# Tuning a nanobody against ribonuclease P protein component 1

The target was ribonuclease P protein component 1: MSITPENLVRHELIGLRVEIKKSTNSSQVGLKGVVIDESYKTLKIEVKFGEKTIPKENVIFIFTIPNGTKVQVNGKVLLGRPEDRVKKKLARW

The starting binder was a 118-residue nanobody: QWQLVESGGGLVQAGGSLRLSCTASGFISIPNLMGWYRQTAGNEREWVAFINLYGTASYADSVKGRFTISRDNAKNTVYLQMNSLKPEDTAVYYCAALSRSEGRNMHWGQGTPVTVSS

The two are predicted to dock like this:
Amino acid sequence: MSITPENLVRHELIGLRVEIKKSTNSSQVGLKGVVIDESYKTLKIEVKFGEKTIPKENVIFIFTIPNGTKVQVNGKVLLGRPEDRVKKKLARW
Amino acid sequence: QWQLVESGGGLVQAGGSLRLSCTASGFISIPNLMGWYRQTAGNEREWVAFINLYGTASYADSVKGRFTISRDNAKNTVYLQMNSLKPEDTAVYYCAALSRSEGRNMHWGQGTPVTVSS
């Protein structure tokens, strides 16, 4: 199943290019990288040098999906264990 | 035990192409993410390209449009097609793999040197 703006929040996020658009922690704004791990409340992002753990709830993310489209996502909608968030997607494969 | 075996590195003239490959073996499950980092002498390792289990690829800005990553899940192998190479691409390229069944850490190959001469 191709990733679309509509199904992104139910798709595996590991491997997607991501940028921080807005954050309650202003030092995080503008960070760019790739998602390398996910927990209930956080995304781990590989930045140019090293990794950063970013809370989902307090952040507006911009993901780049494979066709190059940039999708803005409020991190609150990503809350939850990754297996629970994408579980329905695997069943429809 | 898991292994990452790289090949394809070498010497190439600017404007040329190389194709790197890396085969993963010994992982309990297919790695969720595979990809490439690179490192020049005296600098930190930087990510270059990643591809996940579903074929979604992401690239560093410095290589976007010139490099293409792909994977063959049946062979547990990832490829990096490097086109329009520049001297700035000279580095040791490391295969990397992430599997949640293997401690949720990034695992590294031994590296394959790539030299791009002007």

Numbering runs sequentially along each chain rather than following an antibody scheme. All structures and binding effects here were computed, not measured in a lab.

The target site had a hydrophobic center of Ile14, Val34 and Ile36, an exposed strand from Gly15 to Arg17, and an acidic rim of Glu12, Asp37 and Glu38. Each candidate was made from the best design so far, and changes carried forward only where I say so.

## The acidic rim and nearby strand

The first candidate combined R100Y and R104H in CDR3. Both arginines had formed salt bridges with target Asp37, and Arg104 also hydrogen-bonded to the target's Glu38 backbone. Predicted engagement with the target faded. No reliable pose emerged, but losing positive charge beside an acidic surface was a plausible cause.

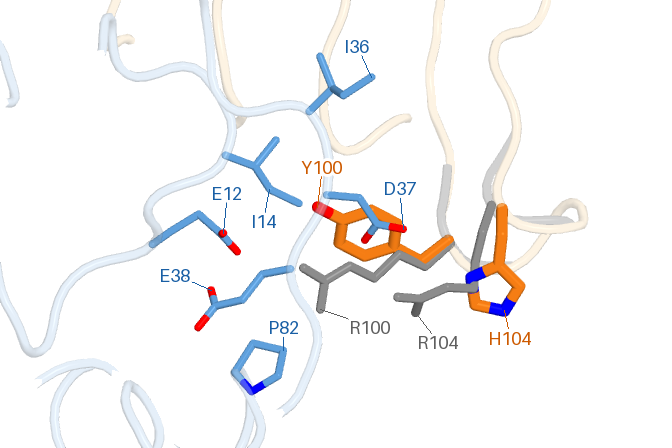
R100Y and R104H are overlaid on the earlier design's pose near target Asp37 and Glu38, with old side chains gray, new ones orange and target residues blue. In every panel, a dashed line is a polar contact in that particular model; the discussion ignores those that don't recur across predictions.

Next came S58T with E102R. Binder Ser58 had hydrogen-bonded to the target backbone at Gly15 and Arg17, while Glu102 had no consistent partner. This candidate roughly matched the best design so far in modelled binding. Thr58 kept the Gly15 bond and rested against Arg17, whereas Arg102 only grazed target Asp37, Glu38 and Pro82. Binder Met106 gained contact with target Ile36 and Arg104 lost its salt bridge, so small effects may have cancelled.

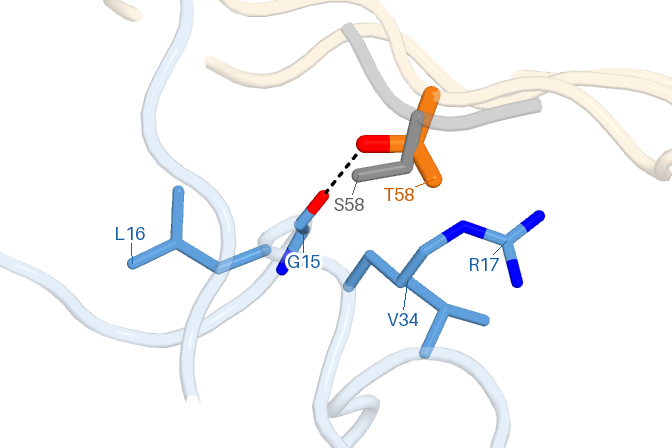
S58T is shown beside target Gly15, Leu16, Arg17 and Val34.

N32I in CDR1 and E102Y in CDR3 replaced two residues without lasting target contacts. One would expect this candidate to bind more tightly, and both changes were kept. Ile32 settled against target Glu12 and Ile14, while Tyr102 found no regular partner. That suggested added nonpolar packing at position 32, although neither change was tested alone.

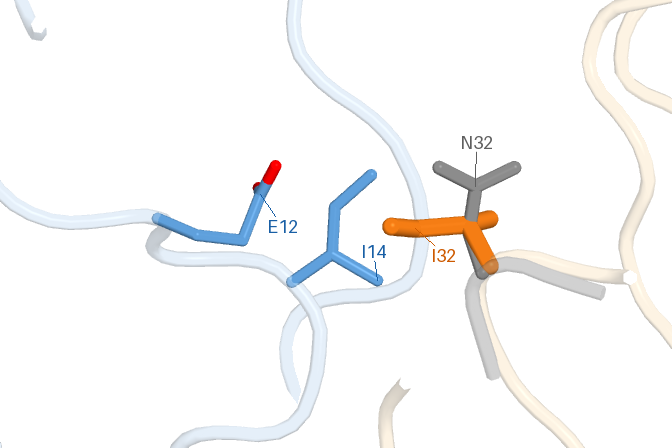
N32I is shown beside target Glu12 and Ile14.

## The hydrophobic center and CDR2

F50V and Y54K replaced two CDR2 aromatics: Phe50 had lain against target Val34, and Tyr54 against target Glu12. The prediction was for much weaker binding. The complex could not be placed with confidence. Valine may have been too short to cover the hydrophobic center, though losing the tyrosine ring could also have mattered.

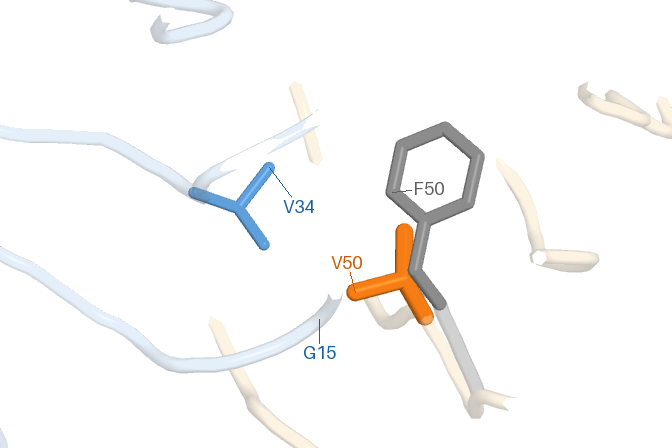
F50V is shown with target Gly15 and Val34.

Another candidate paired S58N with M106L. Ser58 had bonded to the backbone of target Gly15 and Arg17, and Met106 in CDR3 had touched target Ile36. The pair was expected to weaken binding. Without a dependable pose, the contacts could not show which change was responsible.

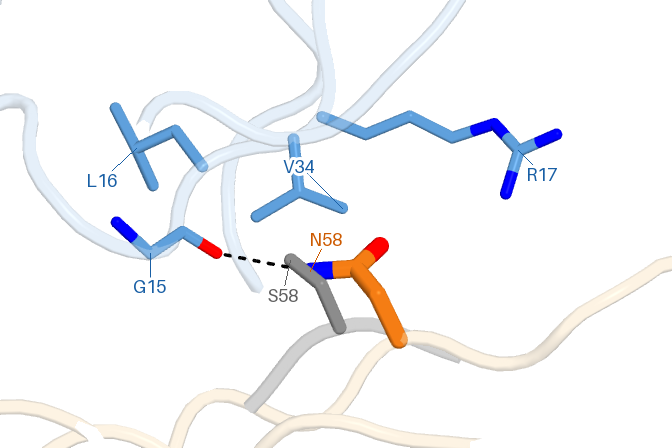
S58N is shown along the target strand from Gly15 to Arg17.

L33M changed only the CDR1 leucine that sat against target Ile14 and Ile36. The computed interaction was greatly weakened. No clear binding geometry remained. Methionine is also hydrophobic, so the position probably depended on leucine's compact, branched shape.

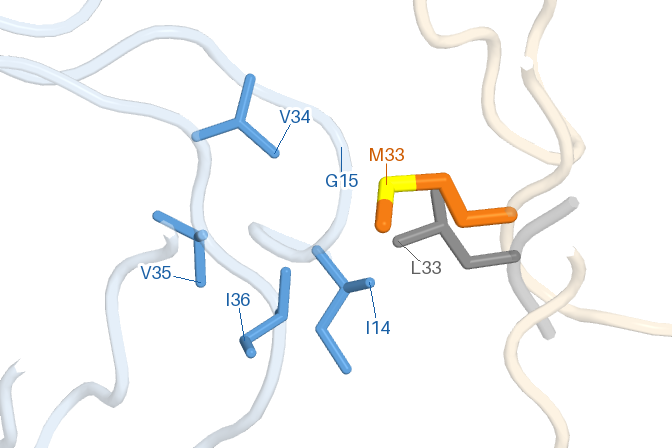
L33M is shown among target Ile14, Val34 and Ile36.

S58N was then tried alone, again replacing the serine bonded to target Gly15 and Arg17. Predicted engagement remained about steady. Asn58 kept the Gly15 bond and still touched Arg17, though without bonding to its backbone. Small packing gains by binder Phe50, Tyr54 and Leu98 may have compensated. This pointed to M106L, alone or in combination, as the liability in the earlier pair.

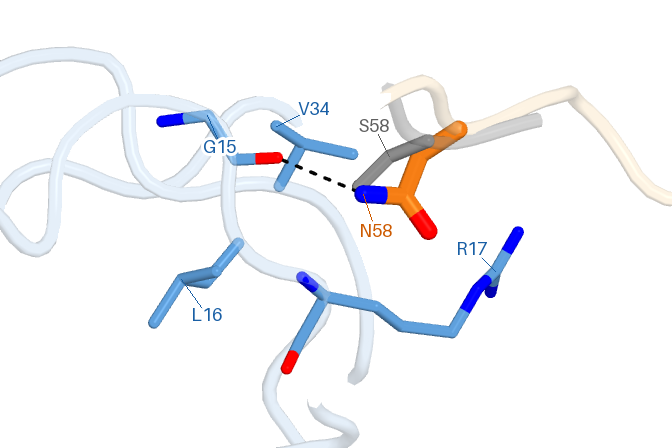
S58N is shown with target Gly15, Arg17 and Val34.

The following candidate combined T56I with S58N. Thr56 had only brushed target Ile3, Gly15, Leu16 and Pro66, while Ser58 held the strand backbone. It outperformed the best design so far in modelled binding, and both changes carried forward. Ile56 nestled against target Leu16 and Pro66, and Asn58 bonded to Gly15 while touching Arg17 and Val34. Since S58N alone had been neutral, the gain likely came from fitting isoleucine to a nonpolar patch, perhaps with help from Asn58.

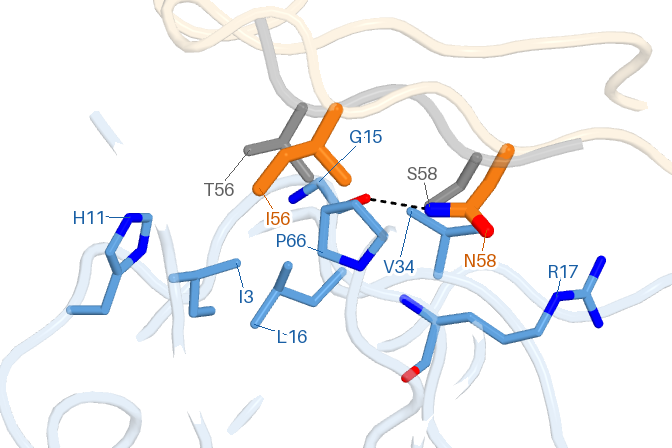
T56I and S58N are shown near target Gly15, Leu16, Arg17 and Pro66.

N58W and R104Y introduced two aromatics. Asn58 had bonded to target Gly15, and Arg104 had held target Asp37 and the Glu38 backbone. One would expect this candidate to bind far more weakly. Its pose was uncertain. Tryptophan may have crowded the strand, and tyrosine could not have replaced the salt bridge.

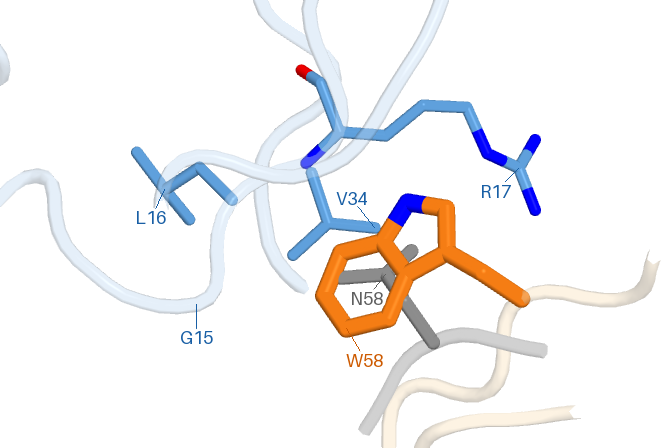
N58W is shown beside target Gly15, Arg17 and Val34.

F50V was next paired with N52F. By then Phe50 touched target Val34 and Glu46, while Asn52 hydrogen-bonded to the target's Ile14 backbone and lay against Gly15. Much weaker binding was predicted. No trustworthy pose was available, but the pair shrank a hydrophobic side chain and removed a hydrogen-bonding one, and either could have been costly.

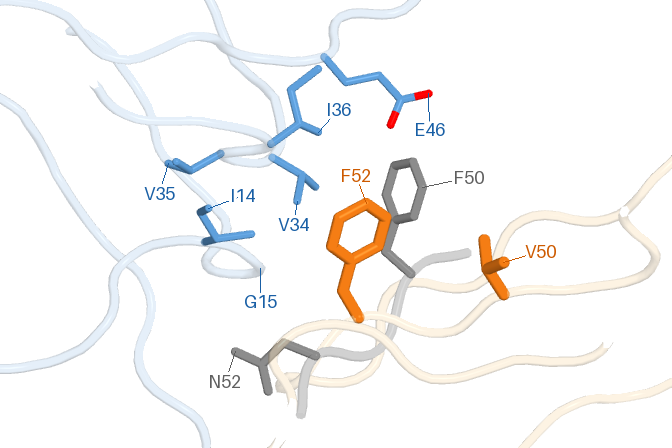
F50V and N52F are shown with target Ile14, Gly15, Val34 and Glu46.

## Where the three loops meet the target

I32N restored the original CDR1 asparagine, alongside M106L. Ile32 had leaned on target Glu12 and Ile14, whereas Met106 now only skimmed target Ile36. These changes were expected to weaken binding. Asn32 made no persistent contact, and Leu106 barely reached target Ile36 and Glu46. Lost isoleucine packing was a reasonable explanation, but M106L was already suspect.

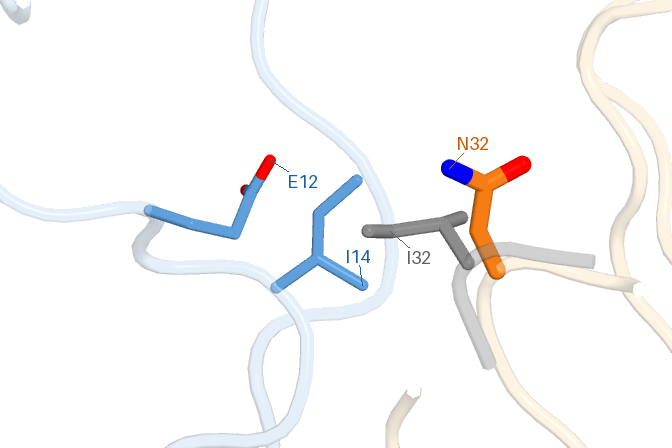
I32N is shown next to target Glu12 and Ile14.

R100K altered a CDR3 arginine that, in this design, formed a salt bridge with target Glu12. The modelled interaction was essentially preserved. Lys100 made the same bridge, suggesting that either positive side chain could serve. Arg100 stayed in the design.

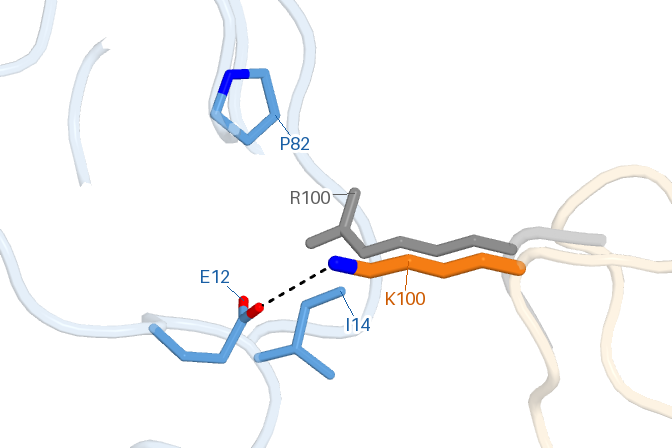
R100K is shown near target Glu12, Ile14 and Pro82.

N58F and R104S replaced the asparagine bonded to target Gly15 and the arginine holding target Asp37 and Glu38. Predicted engagement faded sharply. No convincing pose was found. As with N58W and R104Y, a bulky ring at position 58 came together with lost charge at 104, so the two possible causes could not be separated.

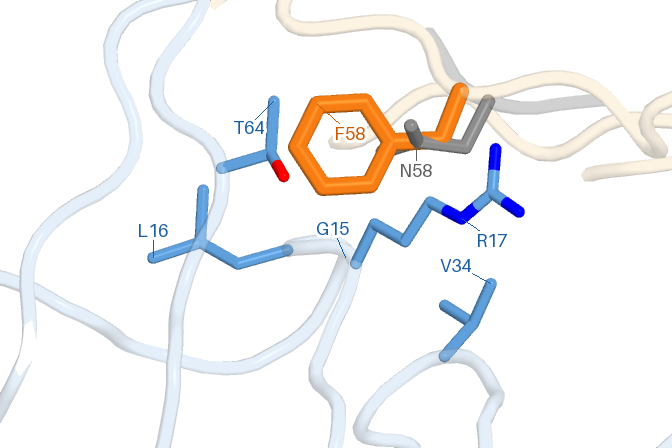
N58F is shown with target Gly15, Arg17, Val34 and Thr64.

L33H was combined with I56L. Leu33 had contacted target Ile14 and Ile36, and Ile56 had covered target Leu16 and Pro66. This candidate fell far short of the best design so far in computed binding. Its geometry was unresolved. A polar histidine between two isoleucines seemed the likelier problem, although the different branching at position 56 may have contributed.

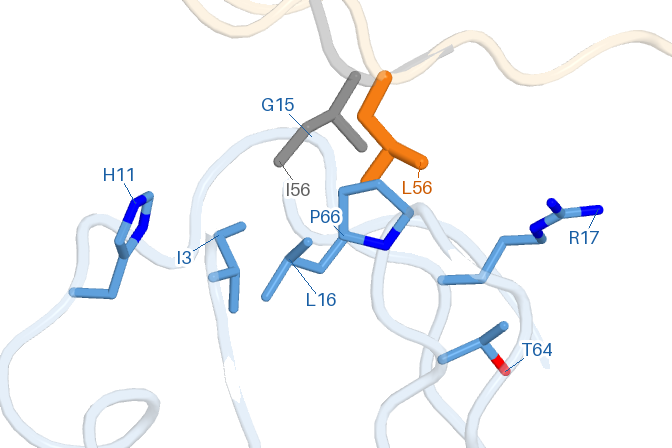
I56L is shown near target Ile3, Leu16 and Pro66.

## The border between the center and the rim

L98K put a charge in CDR3 where leucine had rested on target Ile14 and Ile36. One would expect this candidate to bind far more tightly, and it became the best design so far. Lys98 still touched Ile36 and added packing and a salt bridge with target Asp37. Lysine probably suited this border because its hydrocarbon stem could cover the nonpolar side while its amine reached the acid.

The loop's other contacts shifted too. Binder Tyr102 now lay against target Glu12 and hydrogen-bonded to it, while Arg100 and Arg104 lost their salt bridges. Outside the loop, binder Phe50 reached target Ile36. Some of the gain may have come from this rearrangement.

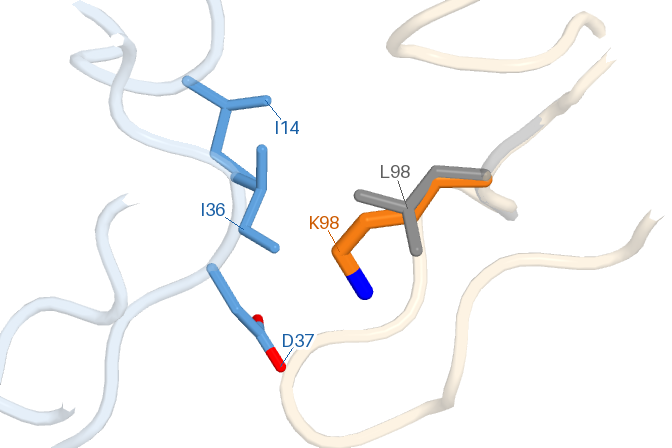
L98K is shown beside target Ile14, Ile36 and Asp37.

Y102E was then tried with M106L. Besides bonding to target Glu12, Tyr102 had touched target Ile14, Glu38, Pro82 and Glu83, while Met106 lay on target Ile36. Binding was predicted to be much weaker. Glu102 held no stable contact and Leu106 only grazed Ile36, although binder Arg100 regained its bridge to Glu12. Trading a well-seated ring for a negative charge among acids probably hurt, with M106L possibly adding to the loss.

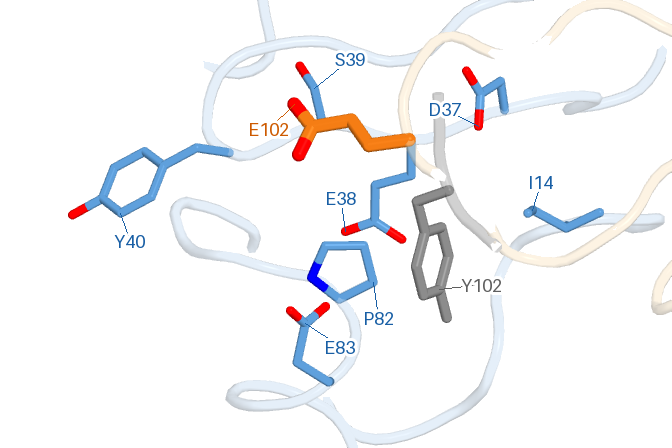
Y102E is shown near target Ile14, Glu38, Pro82 and Glu83.

F50A came with K98Y. Phe50 had spanned target Val34, Ile36 and Glu46, and Lys98 had touched target Ile36 and paired with Asp37. The changes were expected to weaken binding greatly. Ala50 lost steady contact, while Tyr98 touched target Ile14 and offered Asp37 a hydrogen bond in place of the salt bridge. Binder Asp61 also lost its bridge to target Arg17. Reduced packing and charge pairing could both have contributed.

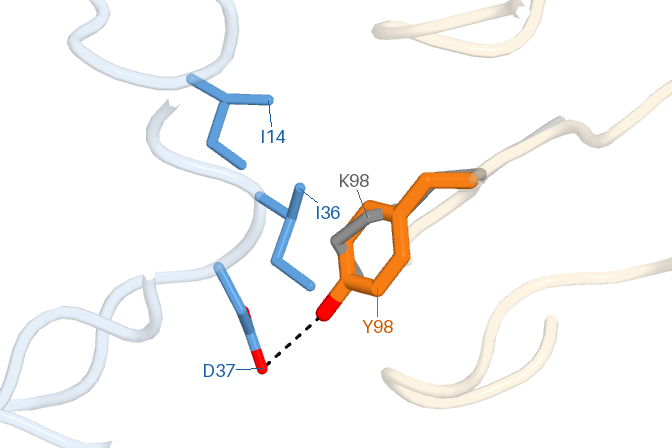
K98Y is shown with target Ile14, Ile36 and Asp37.

I32N and L33Y changed neighbors in CDR1. Ile32 had met target Glu12 and Ile14, and Leu33 had met target Ile14 and Ile36. The computed interaction was severely weakened. No pose could be trusted, but tyrosine may have been too large for the leucine's spot, while asparagine probably gave up the packing next door.

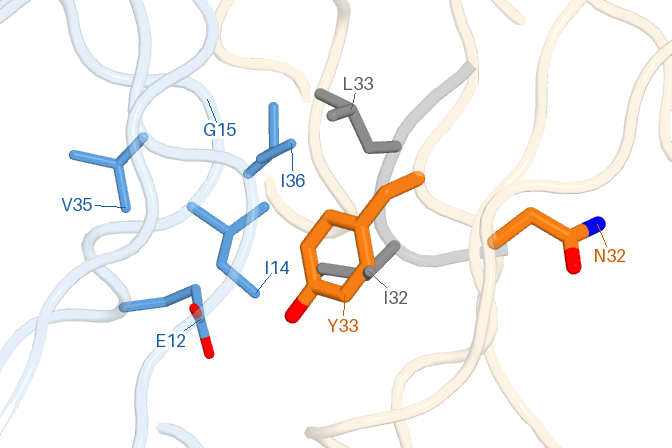
I32N and L33Y are shown near target Glu12, Ile14 and Ile36.

## The whole interface

The best design overall carried N32I, T56I, S58N, L98K and E102Y, and was predicted to bind far better than the starting nanobody, with a confidently modelled interface.

Its sequence was: QWQLVESGGGLVQAGGSLRLSCTASGFISIPILMGWYRQTAGNEREWVAFINLYGIANYADSVKGRFTISRDNAKNTVYLQMNSLKPEDTAVYYCAAKSRSYGRNMHWGQGTPVTVSS

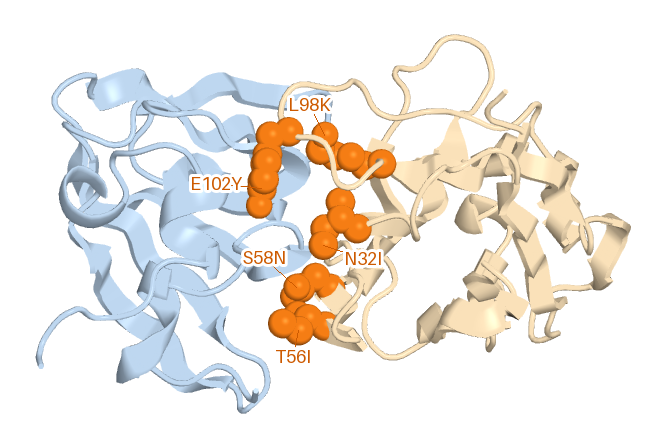
The final complex is shown with the target pale blue, the binder pale orange and the side chains that differ from the start as orange spheres.

Over the target's hydrophobic center, the predictions favored branched nonpolar side chains at binder positions 32 and 33 and phenylalanine at 50. Leu33 looked especially sensitive, since even methionine fared poorly. Along the target strand, they favored isoleucine at 56 against Leu16 and Pro66, and small polar residues at 52 and 58 that could bond to the backbone. Serine, threonine and asparagine all appeared acceptable at 58. Binder framework residues Tyr37, Trp47 and Asp61 also contacted the target but were never varied.

At the acidic rim, the placement of charge seemed to matter more than the amount. The largest predicted gain came from Lys98 reaching target Asp37, after which binder Tyr102 was seated against target Glu12 and its neighbors. Either arginine or lysine served at 100 when they were compared.

The predictions argued against replacing Leu33, shrinking Phe50, putting large rings at 52 or 58, returning an acid to 102, or swapping Met106 for leucine. Candidates lacking Arg104 also fared worse, though all preceded Lys98. Apart from Leu33, these cautions rested on paired changes, so they were less certain for any single position.